# Nanobody edits against a MoaB/Mog domain protein

The target is a MoaB/Mog domain-containing protein from Pseudomonadota: MAVPKIGLIVVGDEILSGLRQDKHIPAVIERLTARGLHLSWVQMVGDDREFLTDTLRRSFASDHIVLSCGGIGGTPDDHTRQAAAQALGLPIVRHEGAVDLIRQRCEESGQPLDEFRLRMADFPAGASLIPNPYNRIAGFTVGQHHFVPGFPVMAWPMIEWVLDTLYPQFHHQELEYKKALLLFNTPEARITPVMEQLEAAYPDCRLYSLPSVGDNKMARHIELGVKARGGADKKEVVSQAFVELLKILETMQCKVELLV

The starting nanobody is: QVQLVESGGGMVQPGGSLRLSCAASGFVFSSNIMHWVRRAPGKGPEWVSTINGNGGWTSYADSVEGRFTISRDNAKNTLYLQMNSLKPEDTALYYCAKFMWGPPDGTKAYWGQGTQVTVSS

The site centres on target L88, at the end of a helix, the following loop G89 to P91, and nearby F60 to S62. Binder I33, H35, W47, F99, M100 and W101 meet the stretch from L88 to P91, while binder N52 and W57 reach the backbone around F60. Numbering is sequential along each chain.

All structures and binding outcomes here are computational estimates, and none has been measured. Each step edits the parent sequence, meaning the best design so far.

## Step 1: I33->D, N52->D, W57->R

Problem: What do I33->D in CDR1 and N52->D and W57->R in CDR2 do together?

Solution: The predicted effect is strongly negative, and the variant cannot be placed reliably. In the parent, I33 and W57 pack against target L88, while N52 and W57 hydrogen-bond to the target backbone. Charges probably suit this partly nonpolar patch poorly, though no single edit can be blamed.

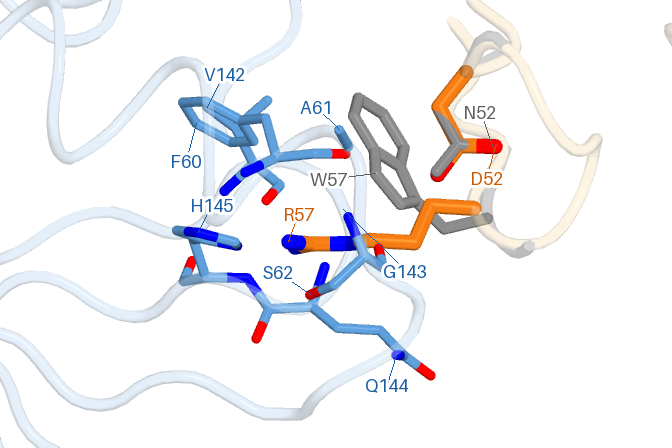
W57->R and N52->D are laid onto the parent's pose near target F60, A61 and S62, with old side chains gray, new ones orange and target residues blue. Dashes in these pictures mark polar contacts in a single prediction; some don't hold up in repeat predictions, and the text doesn't count them.

## Step 2: H35->Q

Problem: How does H35->Q in CDR1 fare?

Solution: It underperforms badly in silico and yields no dependable pose. H35 hydrogen-bonds to the backbone of target L88 and rests against L90. Glutamine can also form hydrogen bonds, so the ring's shape may be what matters.

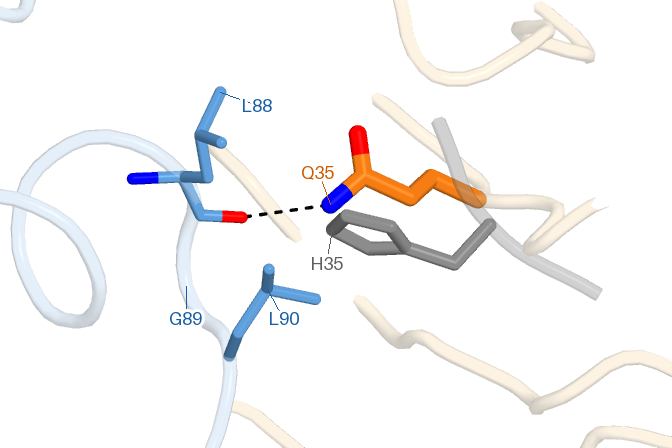
H35->Q is shown beside target L88, G89 and L90.

## Step 3: G53->P

Problem: What follows from G53->P in CDR2?

Solution: The modelled interface improves, and the edit is kept. Glycine makes no lasting contact, whereas proline sits against target A61. Its ring adds nonpolar surface and may also stiffen the loop.

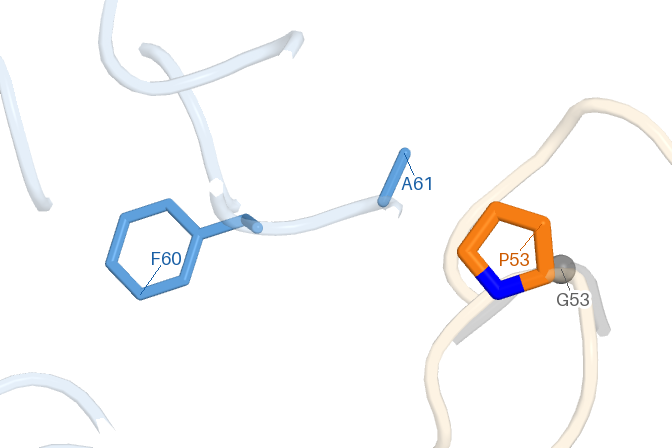
G53->P is shown with target F60 and A61.

## Step 4: N54->S, G56->P, M100->L

Problem: What happens with N54->S and G56->P in CDR2, plus M100->L in CDR3?

Solution: The set is predicted to be highly deleterious, leaving the pose uncertain. In the parent, N54 has no stable contact, G56 grazes target D63 and Q144, and M100 packs against target L90 and P91 while bonding backbone to backbone with G89. Proline might distort CDR2, or branched leucine might fit poorly.

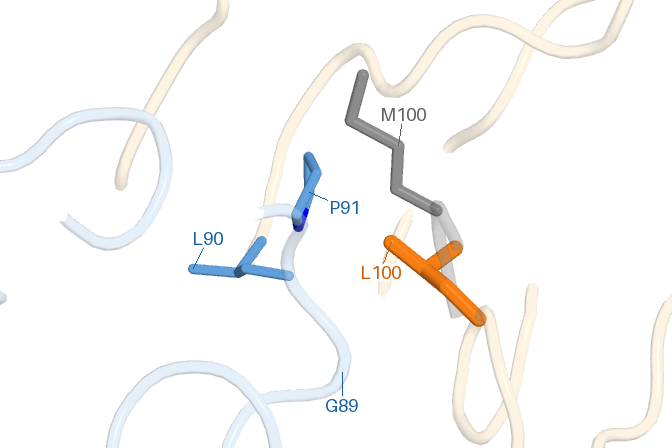
M100->L appears beside target G89, L90 and P91.

## Step 5: V28->T, N54->I, W101->Y

Problem: How do V28->T, N54->I and W101->Y, one in each CDR, affect the design?

Solution: Together they are predicted to improve binding, and all three enter the parent sequence. Unlike asparagine, I54 packs against target S62 and D63. Position 28 still makes no lasting contact, and Y101 meets target P91 as tryptophan does. The added packing is a plausible cause, but it is not isolated here.

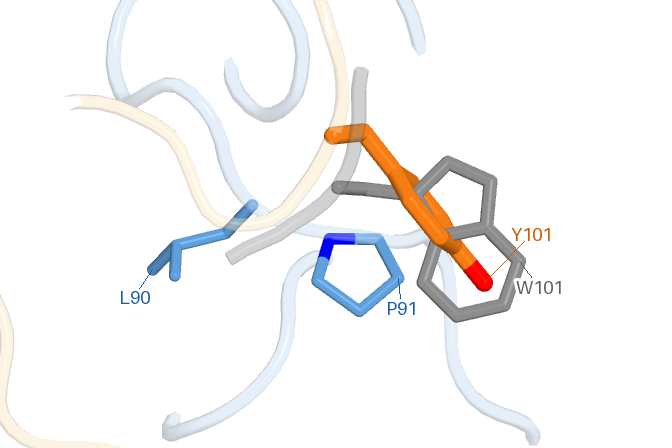
W101->Y is drawn with target L90 and P91.

## Step 6: H35->M

Problem: What does H35->M do in CDR1?

Solution: The modelled interface deteriorates sharply, with no trustworthy pose remaining. Methionine could pack against target L90, but it cannot donate histidine's hydrogen bond to the L88 backbone, which may contribute to the loss.

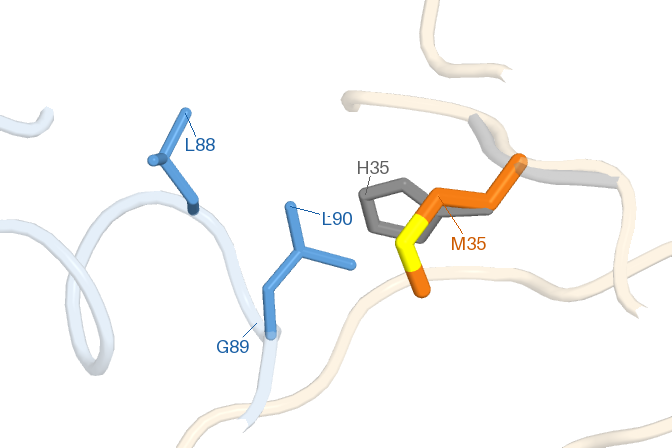
H35->M is overlaid on the parent's pose beside target L88, G89 and L90.

## Step 7: T50->L

Problem: What is the effect of T50->L in CDR2?

Solution: It is predicted to be neutral, so T50 stays. Threonine only brushes target L90, whereas the larger leucine packs against it. The contacts do not explain why this brings no gain.

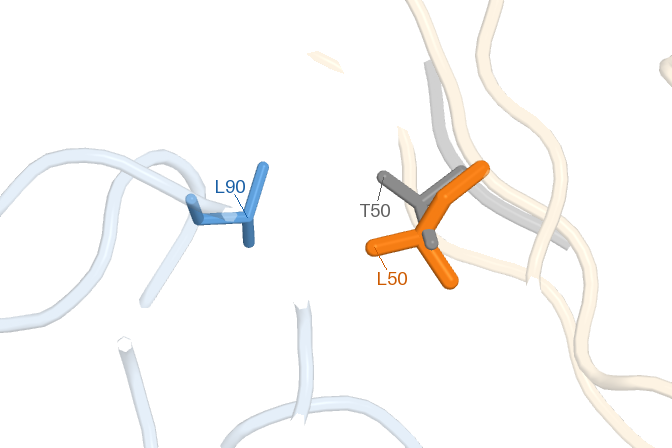
T50->L is shown next to target L90.

## Step 8: I54->N, W57->F, P104->D

Problem: How do I54->N and W57->F in CDR2 combine with P104->D in CDR3?

Solution: The variant greatly underperforms in silico, and its placement is unresolved. In the parent, I54 meets target S62 and D63, and P104 meets target Q86. W57 lies against target F60, L88 and V142 to Q144, hydrogen-bonding to the F60 backbone. Phenylalanine lacks that donor, although any of the three edits could be responsible.

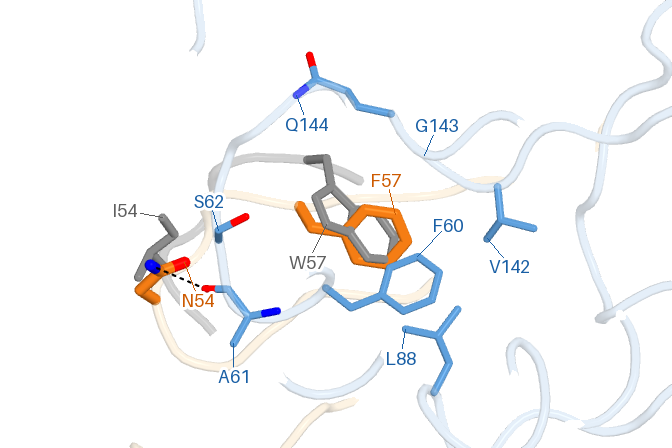
W57->F and I54->N appear with target F60 to S62, L88 and V142 to Q144.

## Step 9: N52->K, P104->S, T107->D

Problem: What results from N52->K in CDR2 with P104->S and T107->D in CDR3?

Solution: These edits are predicted to impair binding severely, and no clear pose emerges. N52 hydrogen-bonds to the backbone of target F60, A61 and S62, an arrangement that long, charged lysine probably cannot copy. Replacing P104 beside target Q86 may also matter, while T107 has no regular contact to lose.

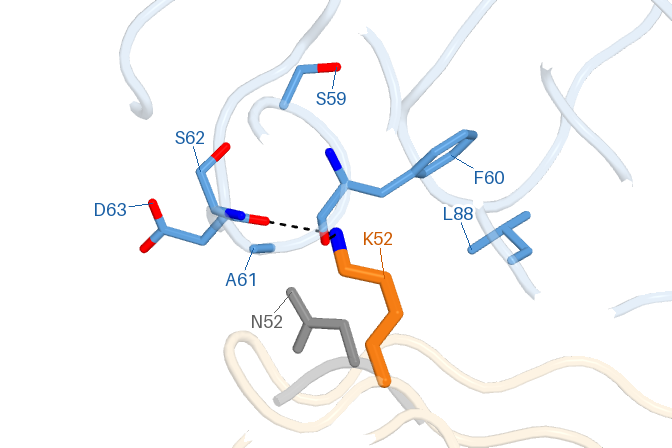
N52->K is drawn beside target S59 to D63 and L88.

## Step 10: I33->V

Problem: How does the design respond to I33->V in CDR1?

Solution: The predicted effect is large and negative, with no reliable placement. I33 packs against target L88, and valine, one carbon smaller, may not reach far enough.

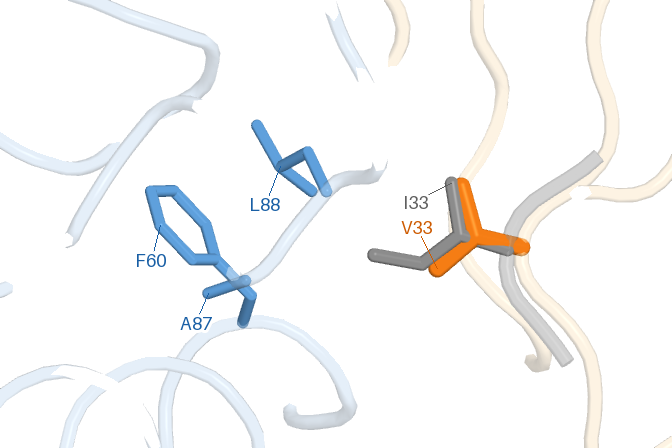
I33->V is shown with target F60, A87 and L88.

## Step 11: H35->M, G56->T, W57->Y

Problem: What happens when H35->M in CDR1 joins G56->T and W57->Y in CDR2?

Solution: The modelled interface deteriorates greatly, and the pose becomes uncertain. H35 and W57 both supply hydrogen bonds to the target backbone, while G56 skims target D63 and Q144. Because H35->M alone causes a large predicted loss, this says little about the other two edits.

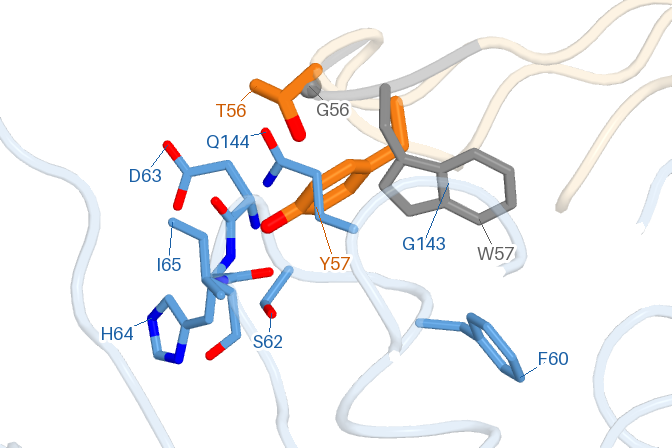
W57->Y and G56->T are overlaid on the parent's pose near target F60, D63, G143 and Q144.

## Step 12: N52->F

Problem: How does N52->F in CDR2 compare with the parent sequence?

Solution: It is predicted to be strongly deleterious and gives no credible pose. Phenylalanine cannot make asparagine's hydrogen bonds to the backbone of target F60, A61 and S62, and its bulk may crowd them.

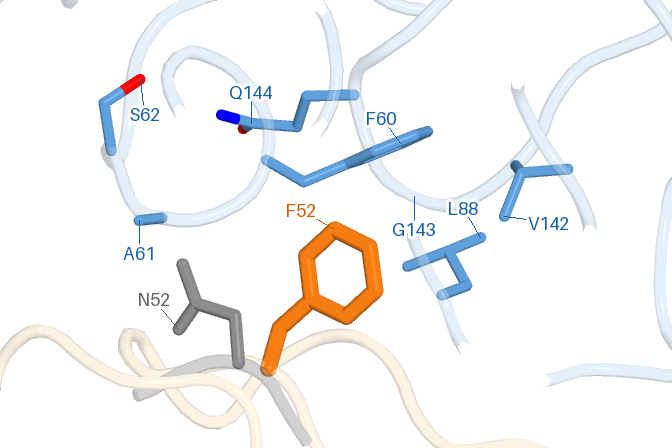
N52->F appears among target F60 to S62, L88 and V142 to Q144.

## Step 13: Y101->W

Problem: What does the reversion Y101->W do in CDR3?

Solution: Predicted binding is about unchanged, and Y101 stays. Either aromatic ring lies against target P91. This suggests that the gain in step 5 comes from elsewhere, most plausibly I54.

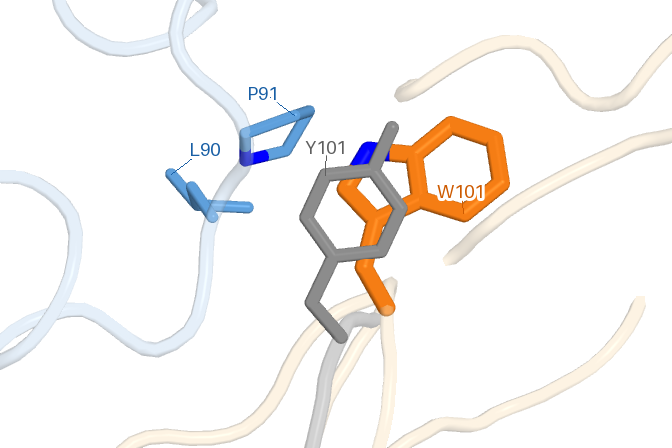
Y101->W is shown beside target L90 and P91.

## Step 14: F99->N

Problem: What comes of F99->N in CDR3?

Solution: It outperforms the parent sequence in silico and is carried forward. Both residues only graze target G89, so the contacts at this position leave the gain unexplained.

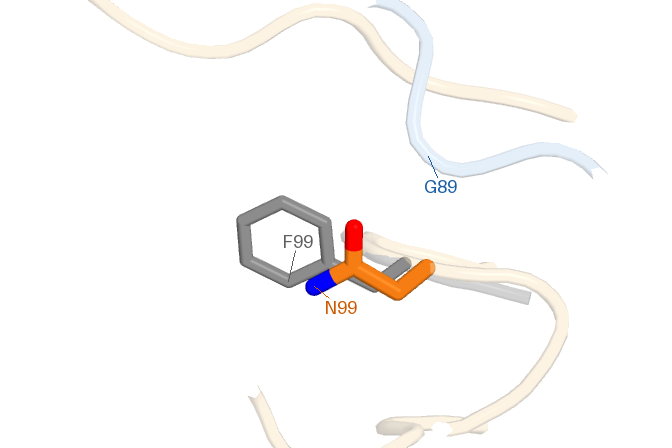
F99->N is drawn next to target G89.

## Step 15: H35->I, N52->I, G56->T

Problem: How does H35->I in CDR1 fare alongside N52->I and G56->T in CDR2?

Solution: The combination is predicted to impair binding greatly, with no dependable pose. Isoleucine cannot reproduce the side-chain hydrogen bonds of H35 to target L88 or of N52 to target F60 through S62. Those losses probably matter more than replacing G56, which hardly contacts the target.

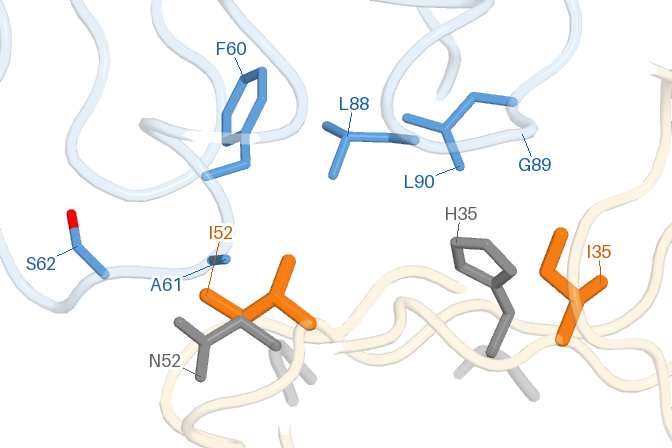
N52->I and H35->I appear with target F60 to S62 and L88 to L90.

## Step 16: I33->N

Problem: What is the outcome of I33->N in CDR1?

Solution: The predicted effect is negative, so I33 stays. Packing against target L88 gives way to faint contact with A87 and L88, and binder M100 loses its packing against target L90. A smaller, polar side chain seems to fill this spot poorly, though the contacts do not show why valine costs more.

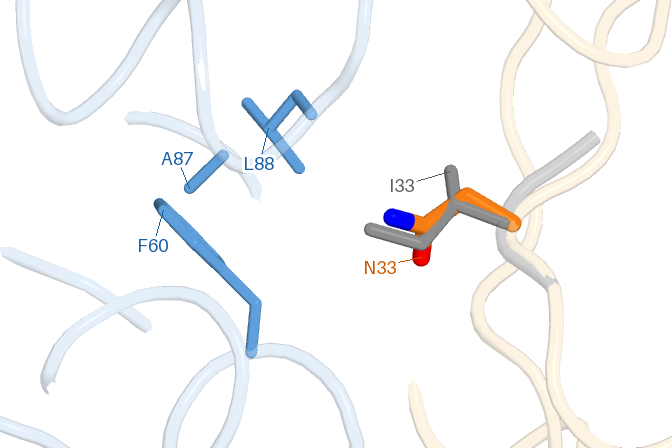
I33->N is shown near target F60, A87 and L88.

## The resulting design

The best design overall is: QVQLVESGGGMVQPGGSLRLSCAASGFTFSSNIMHWVRRAPGKGPEWVSTINPIGGWTSYADSVEGRFTISRDNAKNTLYLQMNSLKPEDTALYYCAKNMYGPPDGTKAYWGQGTQVTVSS

It carries V28->T, G53->P, N54->I, F99->N and W101->Y, and far outperforms the start in silico. Its interface is predicted with moderate confidence. There, binder D105 forms a salt bridge with target R57 and a hydrogen bond to Q86, while framework W47 still lies against target L90, A125 and G126.

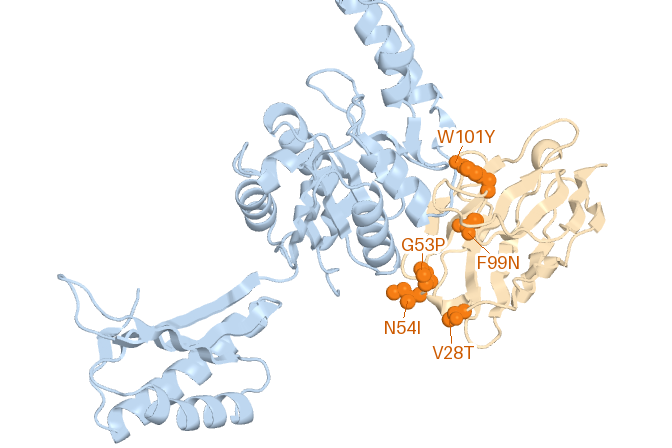
The whole final complex shows the target in pale blue and the binder in pale orange, with side chains that differ from the start as orange spheres.

## What this target wants

The predictions favor a binder that hydrogen-bonds to exposed target backbone and covers the nonpolar side chains beside it. Binder H35, N52 and W57 supply those bonds through their side chains, and M100 through its backbone. Single edits support keeping histidine at 35 and asparagine at 52, whereas the case for W57 and M100 rests on contacts and combined edits.

For packing, the models favor isoleucine at 33, proline at 53, probably isoleucine at 54, and either tyrosine or tryptophan at 101. They prefer asparagine to phenylalanine at 99 and accept threonine or leucine at 50. They argue against shrinking I33, replacing H35 even with another polar residue, or putting a bulky nonpolar group at 52.